# A helical minibinder against a Bacteroidota lipocalin-like protein

Target, a lipocalin-like domain-containing protein from Bacteroidota: MALLVLSLVACESDDPSENPVAIRDKYLGQWNVTENTGINHPQFYQVNIVAGDADDEIVIEGLYNEVNSKVVALVSGTQLSIPNQNSAGISYVGSGTANADYSQIALSFTANDGSGPDQIEAVLVP

Starting binder, 80 residues: NFIKKIVKKLIDIVRYINRPLFDIQAFLIIEKNKLKKEGDNPGSKEKQKIIQFQIKFLQRIISPLMRLLRFLLKIEKELQ

Predicted complex (target, then binder):
């Protein structure tokens, strides 16, 4: 039993998507954001992506061109999920997809400060 | 009605003010990025700090204006 279980774990650990910290860290740093939709489009601003508390978490600082926003996203390979959350009086929910070399992120999110949803399609580039 | 027209005009004014501010922010970011590409000499780094301060100052002006626009749009919707 132990040898069979170990071999199954070993096979799964060769999958690059099973190294959450290494994958998550590919997102870290400063990104230039272009918002292509939403109430205030077009907008061009910068965000800083830092490591979150969990191994698969990032924190996107400055999203929605709000200097105090800190939005948590969950990383699964090239996929990002933004769980429904509140930051600086604005709710955020959405998802994103990085390209294969993690040099571009297509991000889709809804921001709502109580005035109604604002649907944002954005592209992030280092 | 008359109140709807006033709110619509206020929305137009706020959008008119916001556009140049967004354009200035984009310009400052582009200039900072050009300086980053020039390398890590002390002169370039000092200019980047100054531009970063300008961007942050501008964002503190932009944020309440964006909030005002969202509020006015909510009021316009409620007056329908």
């Amino acid at each position: 039993m132990a040898l069979l279980v170990l071999s199954l774990v070993a096979c799964e650990s060769d999958d690059p998507s099973e190294n959450p910290v290494a994958i998550r860290d590919k997102y870290l740093g400063q990104w230039n954001v272009t918002e292509n939709t939403g109430i205030n489009h077009p907008q061009f601003y910068q965000v800083n992506i830092v490591a979150g508390d969990a191994d698969d978490e990032i924190v996107i600082e400055g999203l929605y061109n709000e200097v105090n926003s800190k939005v948590v996203a969950l990383v699964s390979g090239t996929q990002l999920s933004i769980p429904n959350q509140n930051s600086a009086g604005i709710s955020y929910v959405g998802s994103g997809t990085a390209n294969a070399d993690y040099s571009q992120i297509a991000l889709s999110f809804t921001a709502n400060d109580g005035s109604g949803p604002d649907q944002i399609e954005a592209v992030l580039v280092p | 009605n008359f109140i709807k027209k006033i709110v619509k005009k206020l929305i137009d004014i706020v959008r008119y003010i916001n556009r140049p501010l967004f354009d200035i922010q984009a310009f400052l970011i582009i200039e900072k990025n050009k300086l980053k590409k020039e390398g890590d000499n002390p002169g370039s780094k000092e200019k980047q700090k100054i531009i970063q301060f300008q961007i942050k100052f501008l964002q503190r002006i932009i944020s309440p204006l964006m909030r005002l626009l969202r509020f006015l749009l909510k009021i316009e919707k409620e007056l329908q």

The site combined a strand surface around target Q43, F44, Y45 and Q46 with loops carrying I39 to P42, Y64 to V67 and D113 to S115. Binder helix 1 lay along the strands and the I39 loop, while helix 2 reached across the loops.

All structures and binding effects described here were computed, and none was measured. Each step applied several substitutions to the parent sequence, meaning the best design up to that point.

## The I39 loop and the helix 2 contacts

Step 1 introduced K32L, Q52E, M66L and K74F, and predicted affinity held level, so the parent sequence was kept. Binder L32 gave up lysine's hydrogen bond to target Q46, and the binder's R15 and R19 lost theirs to the target backbone. New packing may have compensated, including that of binder L66 against target Q43. Binder F74 rested on target S115 as the lysine had.

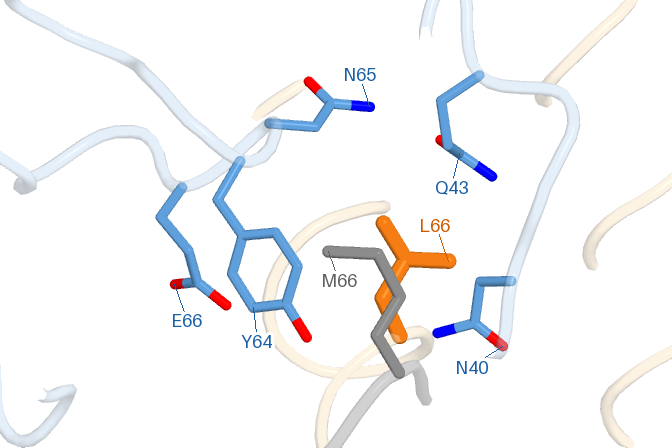
M66L beside target N40, Q43 and N65, with the old side chain gray, the new one orange and target residues blue. These views use one predicted model apiece and draw its polar contacts as dashes; the description keeps to bonds found in a majority of the models.

With R15Y, R19K, I29V and L73E in step 2, predicted affinity fell sharply. The variant could not be placed reliably on the target. Binder I29 had covered target F44, Y45 and Q46, and a shorter valine may have filled that surface poorly. L73E also put a charge where leucine had met hydrophobic target I39.

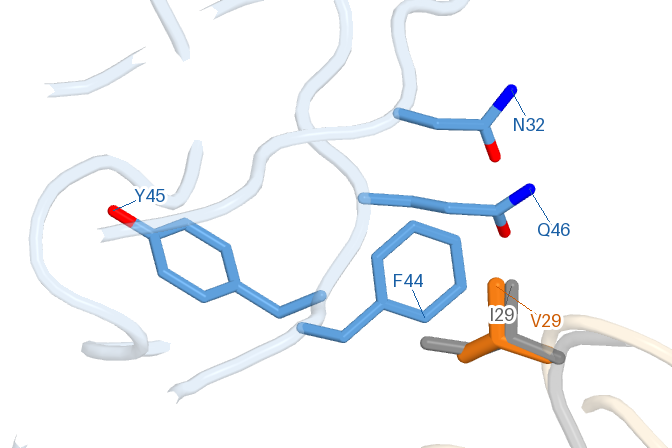
I29V near target F44, Y45 and Q46, overlaid on the parent complex.

The step 3 variant, R15Q, R60K and L69M, was predicted to bind much more weakly. Binder Q15 did not keep arginine's hydrogen bond to the target I39 backbone, and M69 no longer packed on I39, although K60 settled against target V67. A looser hold on the I39 loop was a possible cause, but step 1 had lost the same hydrogen bond without harm.

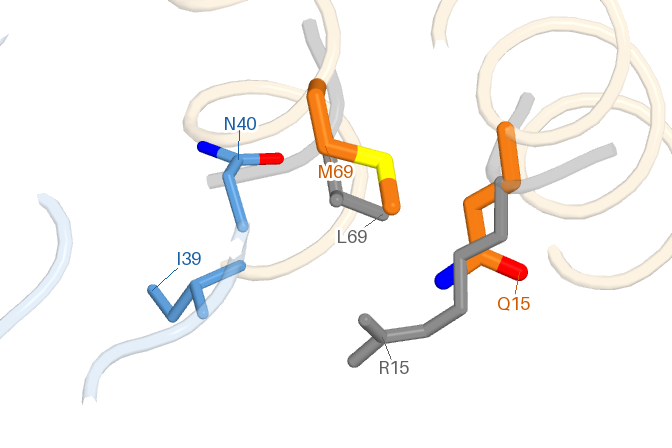
L69M and R15Q beside target I39 and N40.

Step 4 combined F57D, R60Q and K74H, and predicted affinity rose. Binder H74 kept the packing on target S115 and added a hydrogen bond to its backbone, a natural role for a ring with polar nitrogens. Binder Q60 only grazed the target and D57 made no lasting contact. The new bond was the most visible change, though its contribution was not isolated. This variant became the parent sequence.

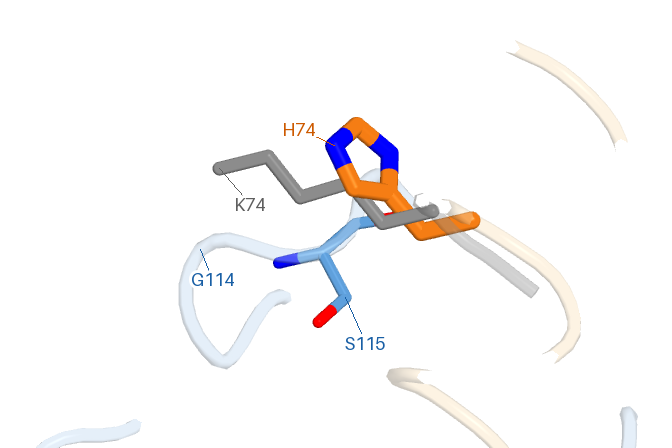
K74H next to target G114 and S115.

## The acidic loops and the F44 strand

Predicted affinity was far lower after Q59T, R67P and R70M in step 5, and no dependable binding pose emerged. In the parent sequence, binder R70 had packed on target I39 and Y64 and formed salt bridges with E66 and D113, and binder R67 had also paired with D113. Both positive charges were removed from this acidic patch, and proline probably disturbed the helix as well.

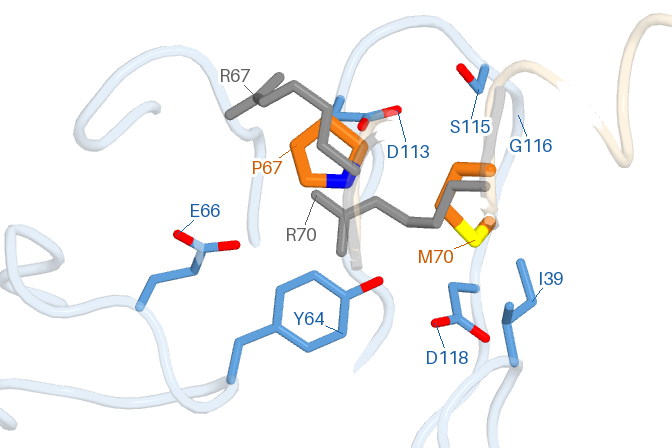
R70M and R67P near target Y64, E66 and D113, overlaid on the parent complex.

In step 6, A26V, I29R and L69V produced a large fall in predicted affinity. Binder V26 still touched target F44, but R29 left the F44 to Q46 surface for target N32, and V69 shifted from target I39 to N40. The binder's Q25 also lost its hydrogen bond to target N65. As in step 2, the result suggested that isoleucine suited the aromatic strand better than its replacement.

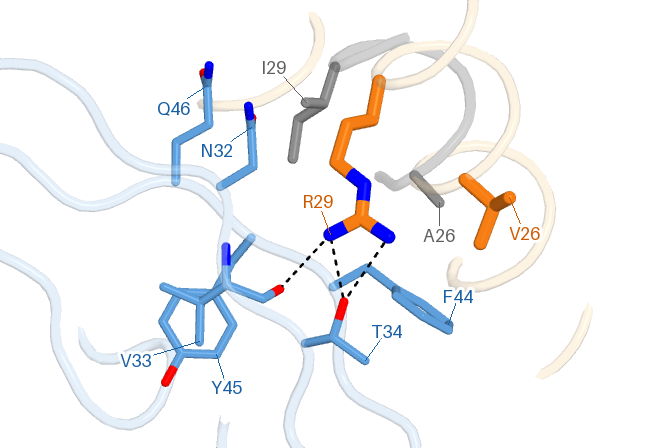
I29R and A26V against target N32, F44, Y45 and Q46.

Step 7 tried A26N, Q59H and R70V, and the variant was predicted to bind far more weakly. Its position on the target was uncertain. Valine at binder position 70 had neither the reach nor the charge to pair with target E66 and D113, and asparagine added polar bulk where alanine had sat against target F44.

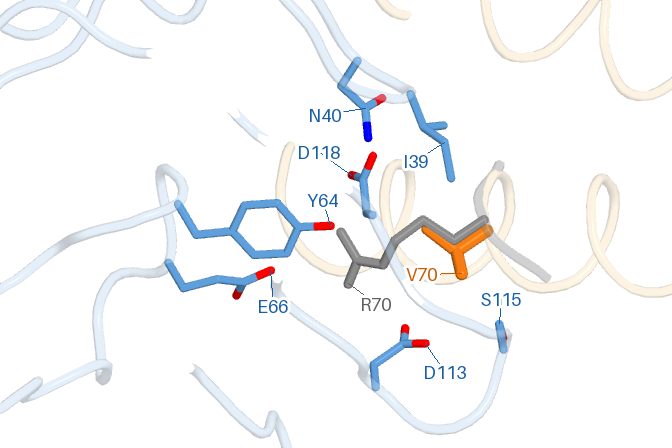
R70V among target I39, Y64, E66 and D113, overlaid on the parent complex.

For Q25E, A26Y, M66P and H74K in step 8, predicted affinity dropped steeply, again without a trustworthy pose. Tyrosine may have been too large for the space beside target F44. Proline, which lacks the backbone NH that a helix needs, replaced the binder methionine that had packed on target N40 and N65.

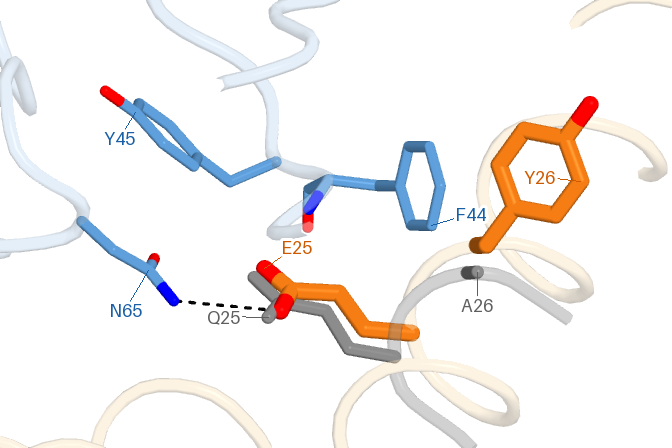
Q25E and A26Y near target F44, Y45 and N65.

Step 9 brought R19N, F22L, R70W and F71V, and predicted affinity was much lower. No reliable complex was obtained. Tryptophan offered packing surface at binder position 70, but could not replace the salt bridges to target E66 and D113. The binder side chains that had met target N40, P42 and Q43 changed too, so the cause remained open.

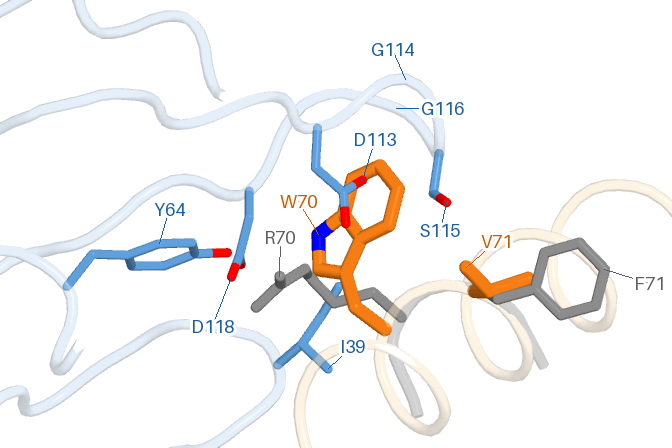
R70W and F71V near target Y64, D113 and S115, overlaid on the parent complex.

After R19N, Q25I, I30A and R70N in step 10, predicted affinity fell a long way. The binder adopted a different pose, with its N70 hydrogen bonding to target D56 and its N19 to target Q79. These contacts lay outside the original site, consistent with binder R70 having helped to hold it there.

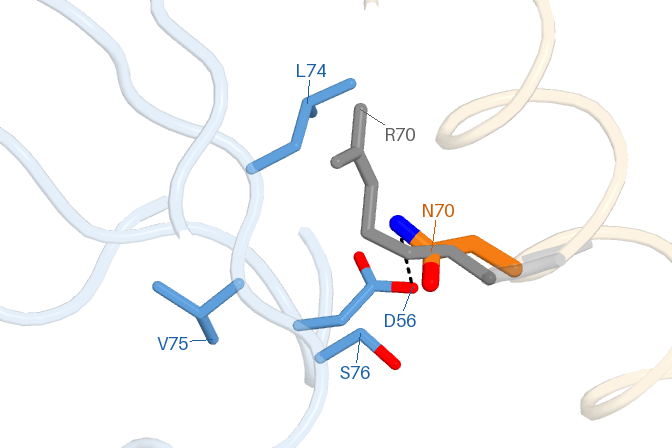
R70N near target D56, L74, V75 and S76, with the parent binder overlaid on the variant's pose.

## Around target N65

Step 11 made Q25E, A26S, K56E and Q60R, with essentially no change in predicted affinity. Binder E25 accepted a hydrogen bond from target N65, preserving glutamine's link, and E56 packed on target V67. Binder S26 touched target F44 only lightly, but was apparently small enough to fit. The parent sequence stayed as it was.

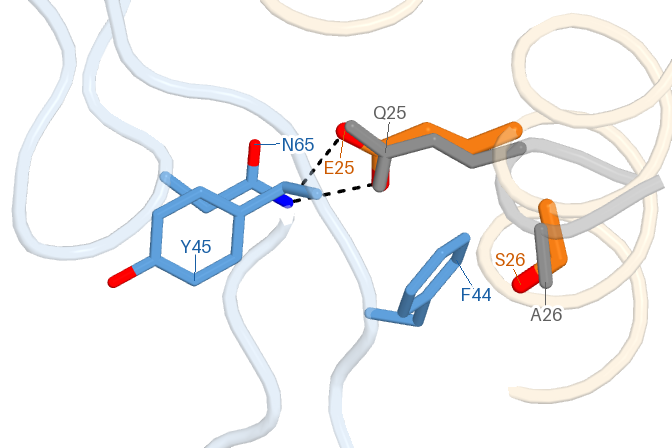
Q25E and A26S beside target F44, Y45 and N65.

The step 12 variant, N18S, Q25E, K32Y and R67N, was predicted to bind much more weakly and had no well-defined pose. Q25E had just been tolerated, and binder N18 had hardly touched the target. Likelier causes were the loss of binder R67's salt bridge to target D113, or a bulky tyrosine beside target Q46.

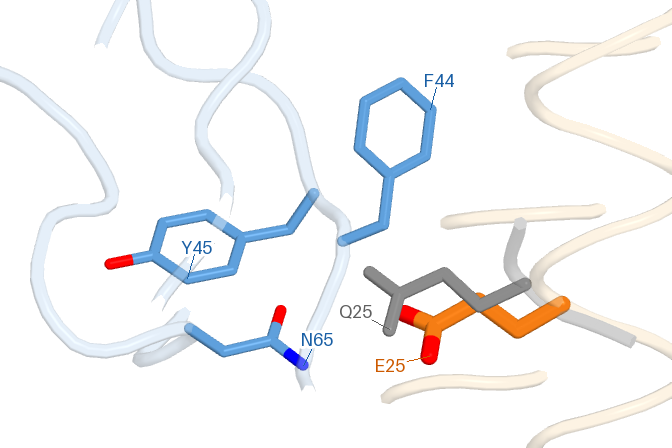
Q25E near target F44, Y45 and N65, overlaid on the parent complex.

K32N, M66G and R70Y, in step 13, lowered predicted affinity greatly. The binder could not be positioned with confidence. Glycine removed the side chain that had met target N40 and N65 and may have loosened the helix, while tyrosine brought no positive charge to target E66 and D113.

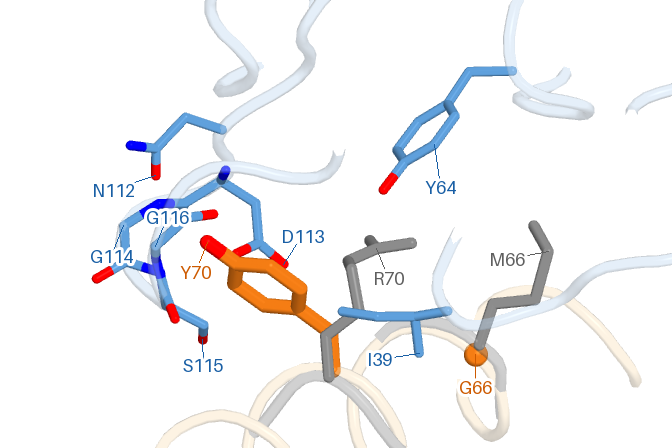
R70Y and M66G near target I39, Y64 and D113, overlaid on the parent complex.

Step 14 combined A26M, R70E and L73N, and predicted affinity was again far lower. The pose changed: binder M26 moved to target V67, E70 merely brushed target T34, and N73 had no lasting partner. In the original pose, glutamate would have faced acidic target E66 and D113, probably repelling both.

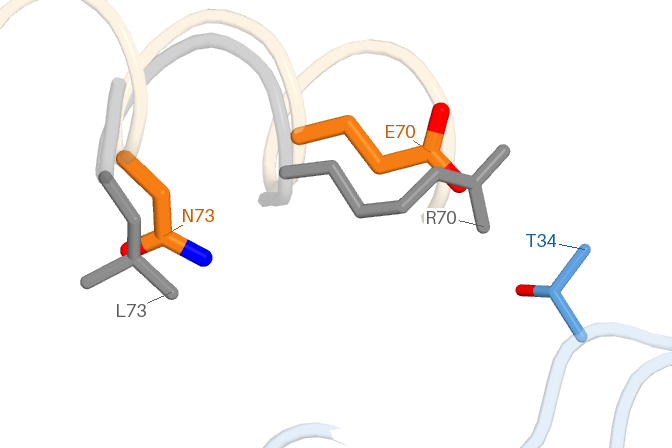
R70E and L73N with target T34, the parent binder overlaid on the variant's pose.

## The N40 to Q43 segment

With R19K, Q25M, Q52A and L73K in step 15, predicted affinity stayed about the same, and the parent sequence was retained. Binder K19 let go of target P42, and M25 lost the hydrogen bond to target N65, suggesting that neither contact was essential. Binder K73 still packed on target I39, presumably through its aliphatic stem.

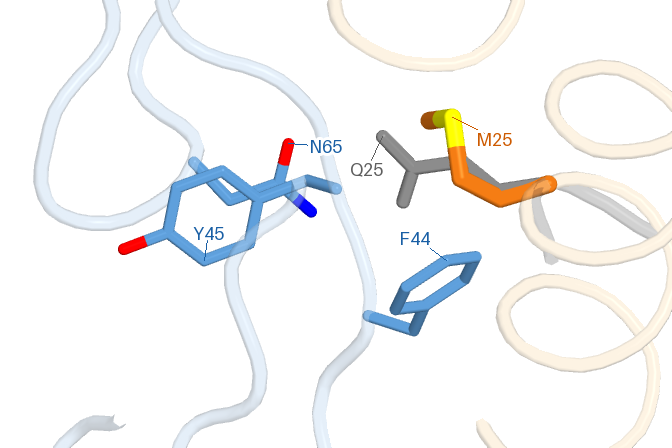
Q25M beside target F44, Y45 and N65.

The step 16 variant, F22L, Q59V, S63T and M66N, was predicted to bind more tightly. Where methionine had only packed, binder N66 hydrogen bonded to target N40 and Q43, matching an amide with amides. Binder T63 traded serine's bond to target E66 for bonds to the backbone of N65 and V67, and packed on E66 and V67. Binder V59 lost its bond to target N65 but stayed against V67, and L22 kept contact with target Q43.

The binder's R70 also gained a bond to target N40, while its R15, L69 and L73 all released target I39. The new polar network plausibly outweighed those losses, though no single substitution could be credited. All four were carried into the new parent sequence.

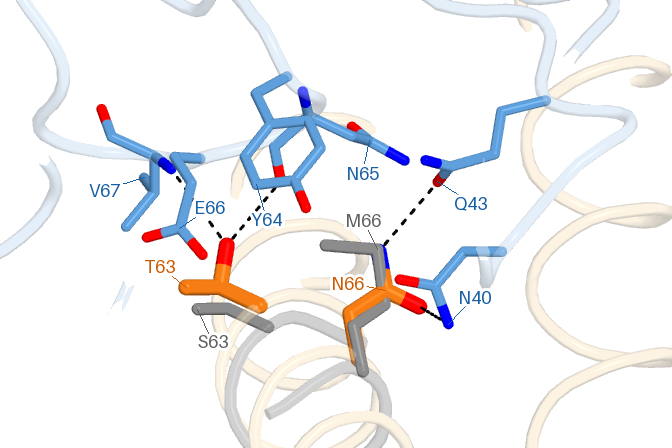
M66N and S63T among target N40, Q43, N65, E66 and V67.

Step 17 introduced R19A, K32A, K36E and H74N, and predicted affinity was little changed, so they were not kept. The binder lost hydrogen bonds from position 19 to target H41 and P42, from 32 and 33 to Q46, from 36 to Q30 and from 74 to S115. The contacts did not explain why this cost so little, although such bonds may add little when water can replace them.

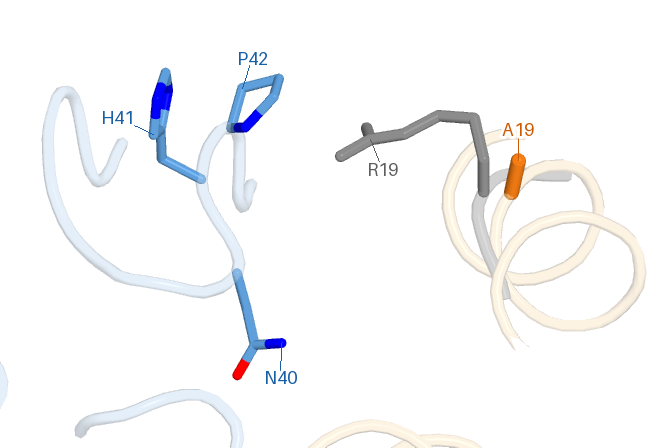
R19A beside target N40, H41 and P42.

## The interface as a whole

The best design came from step 16 and carried F22L, F57D, Q59V, R60Q, S63T, M66N and K74H. It had a confidently modelled interface and higher predicted affinity than the starting binder.

Its sequence: NFIKKIVKKLIDIVRYINRPLLDIQAFLIIEKNKLKKEGDNPGSKEKQKIIQFQIKDLVQIITPLNRLLRFLLHIEKELQ

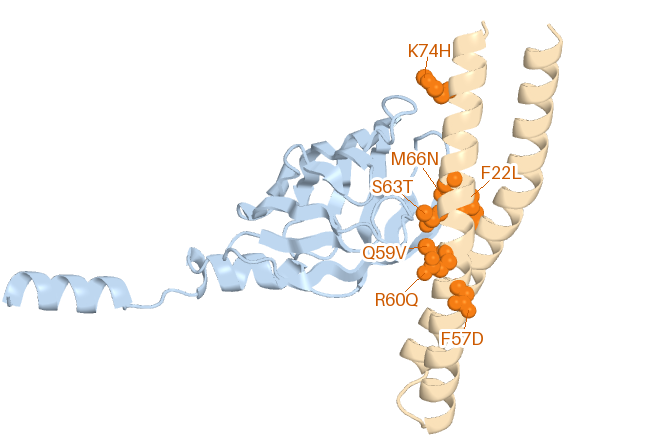
The final complex, with the target pale blue, the binder pale orange and side chains that differ from the start as orange spheres.

The predictions favored arginine at binder position 70, with its stem on target I39 and Y64 and its charge between E66 and D113, and a second arginine nearby at 67. On the strand side, they favored isoleucine at 29 and a small residue at 26 against target F44. Every variant that departed from these choices had much lower predicted affinity, though each also carried other substitutions.

Between those anchors, the favored combination placed asparagine at binder 66 against target N40 and Q43, threonine at 63 against the N65 to V67 backbone, and modest hydrophobic side chains at 22 and 59. Binder positions 19, 25, 32 and 74 each accepted some replacements. The changes to avoid were loss or reversal of the charge facing the acidic loops, bulk at 26, and proline or glycine within helix 2, with caution also warranted at 15 and 69.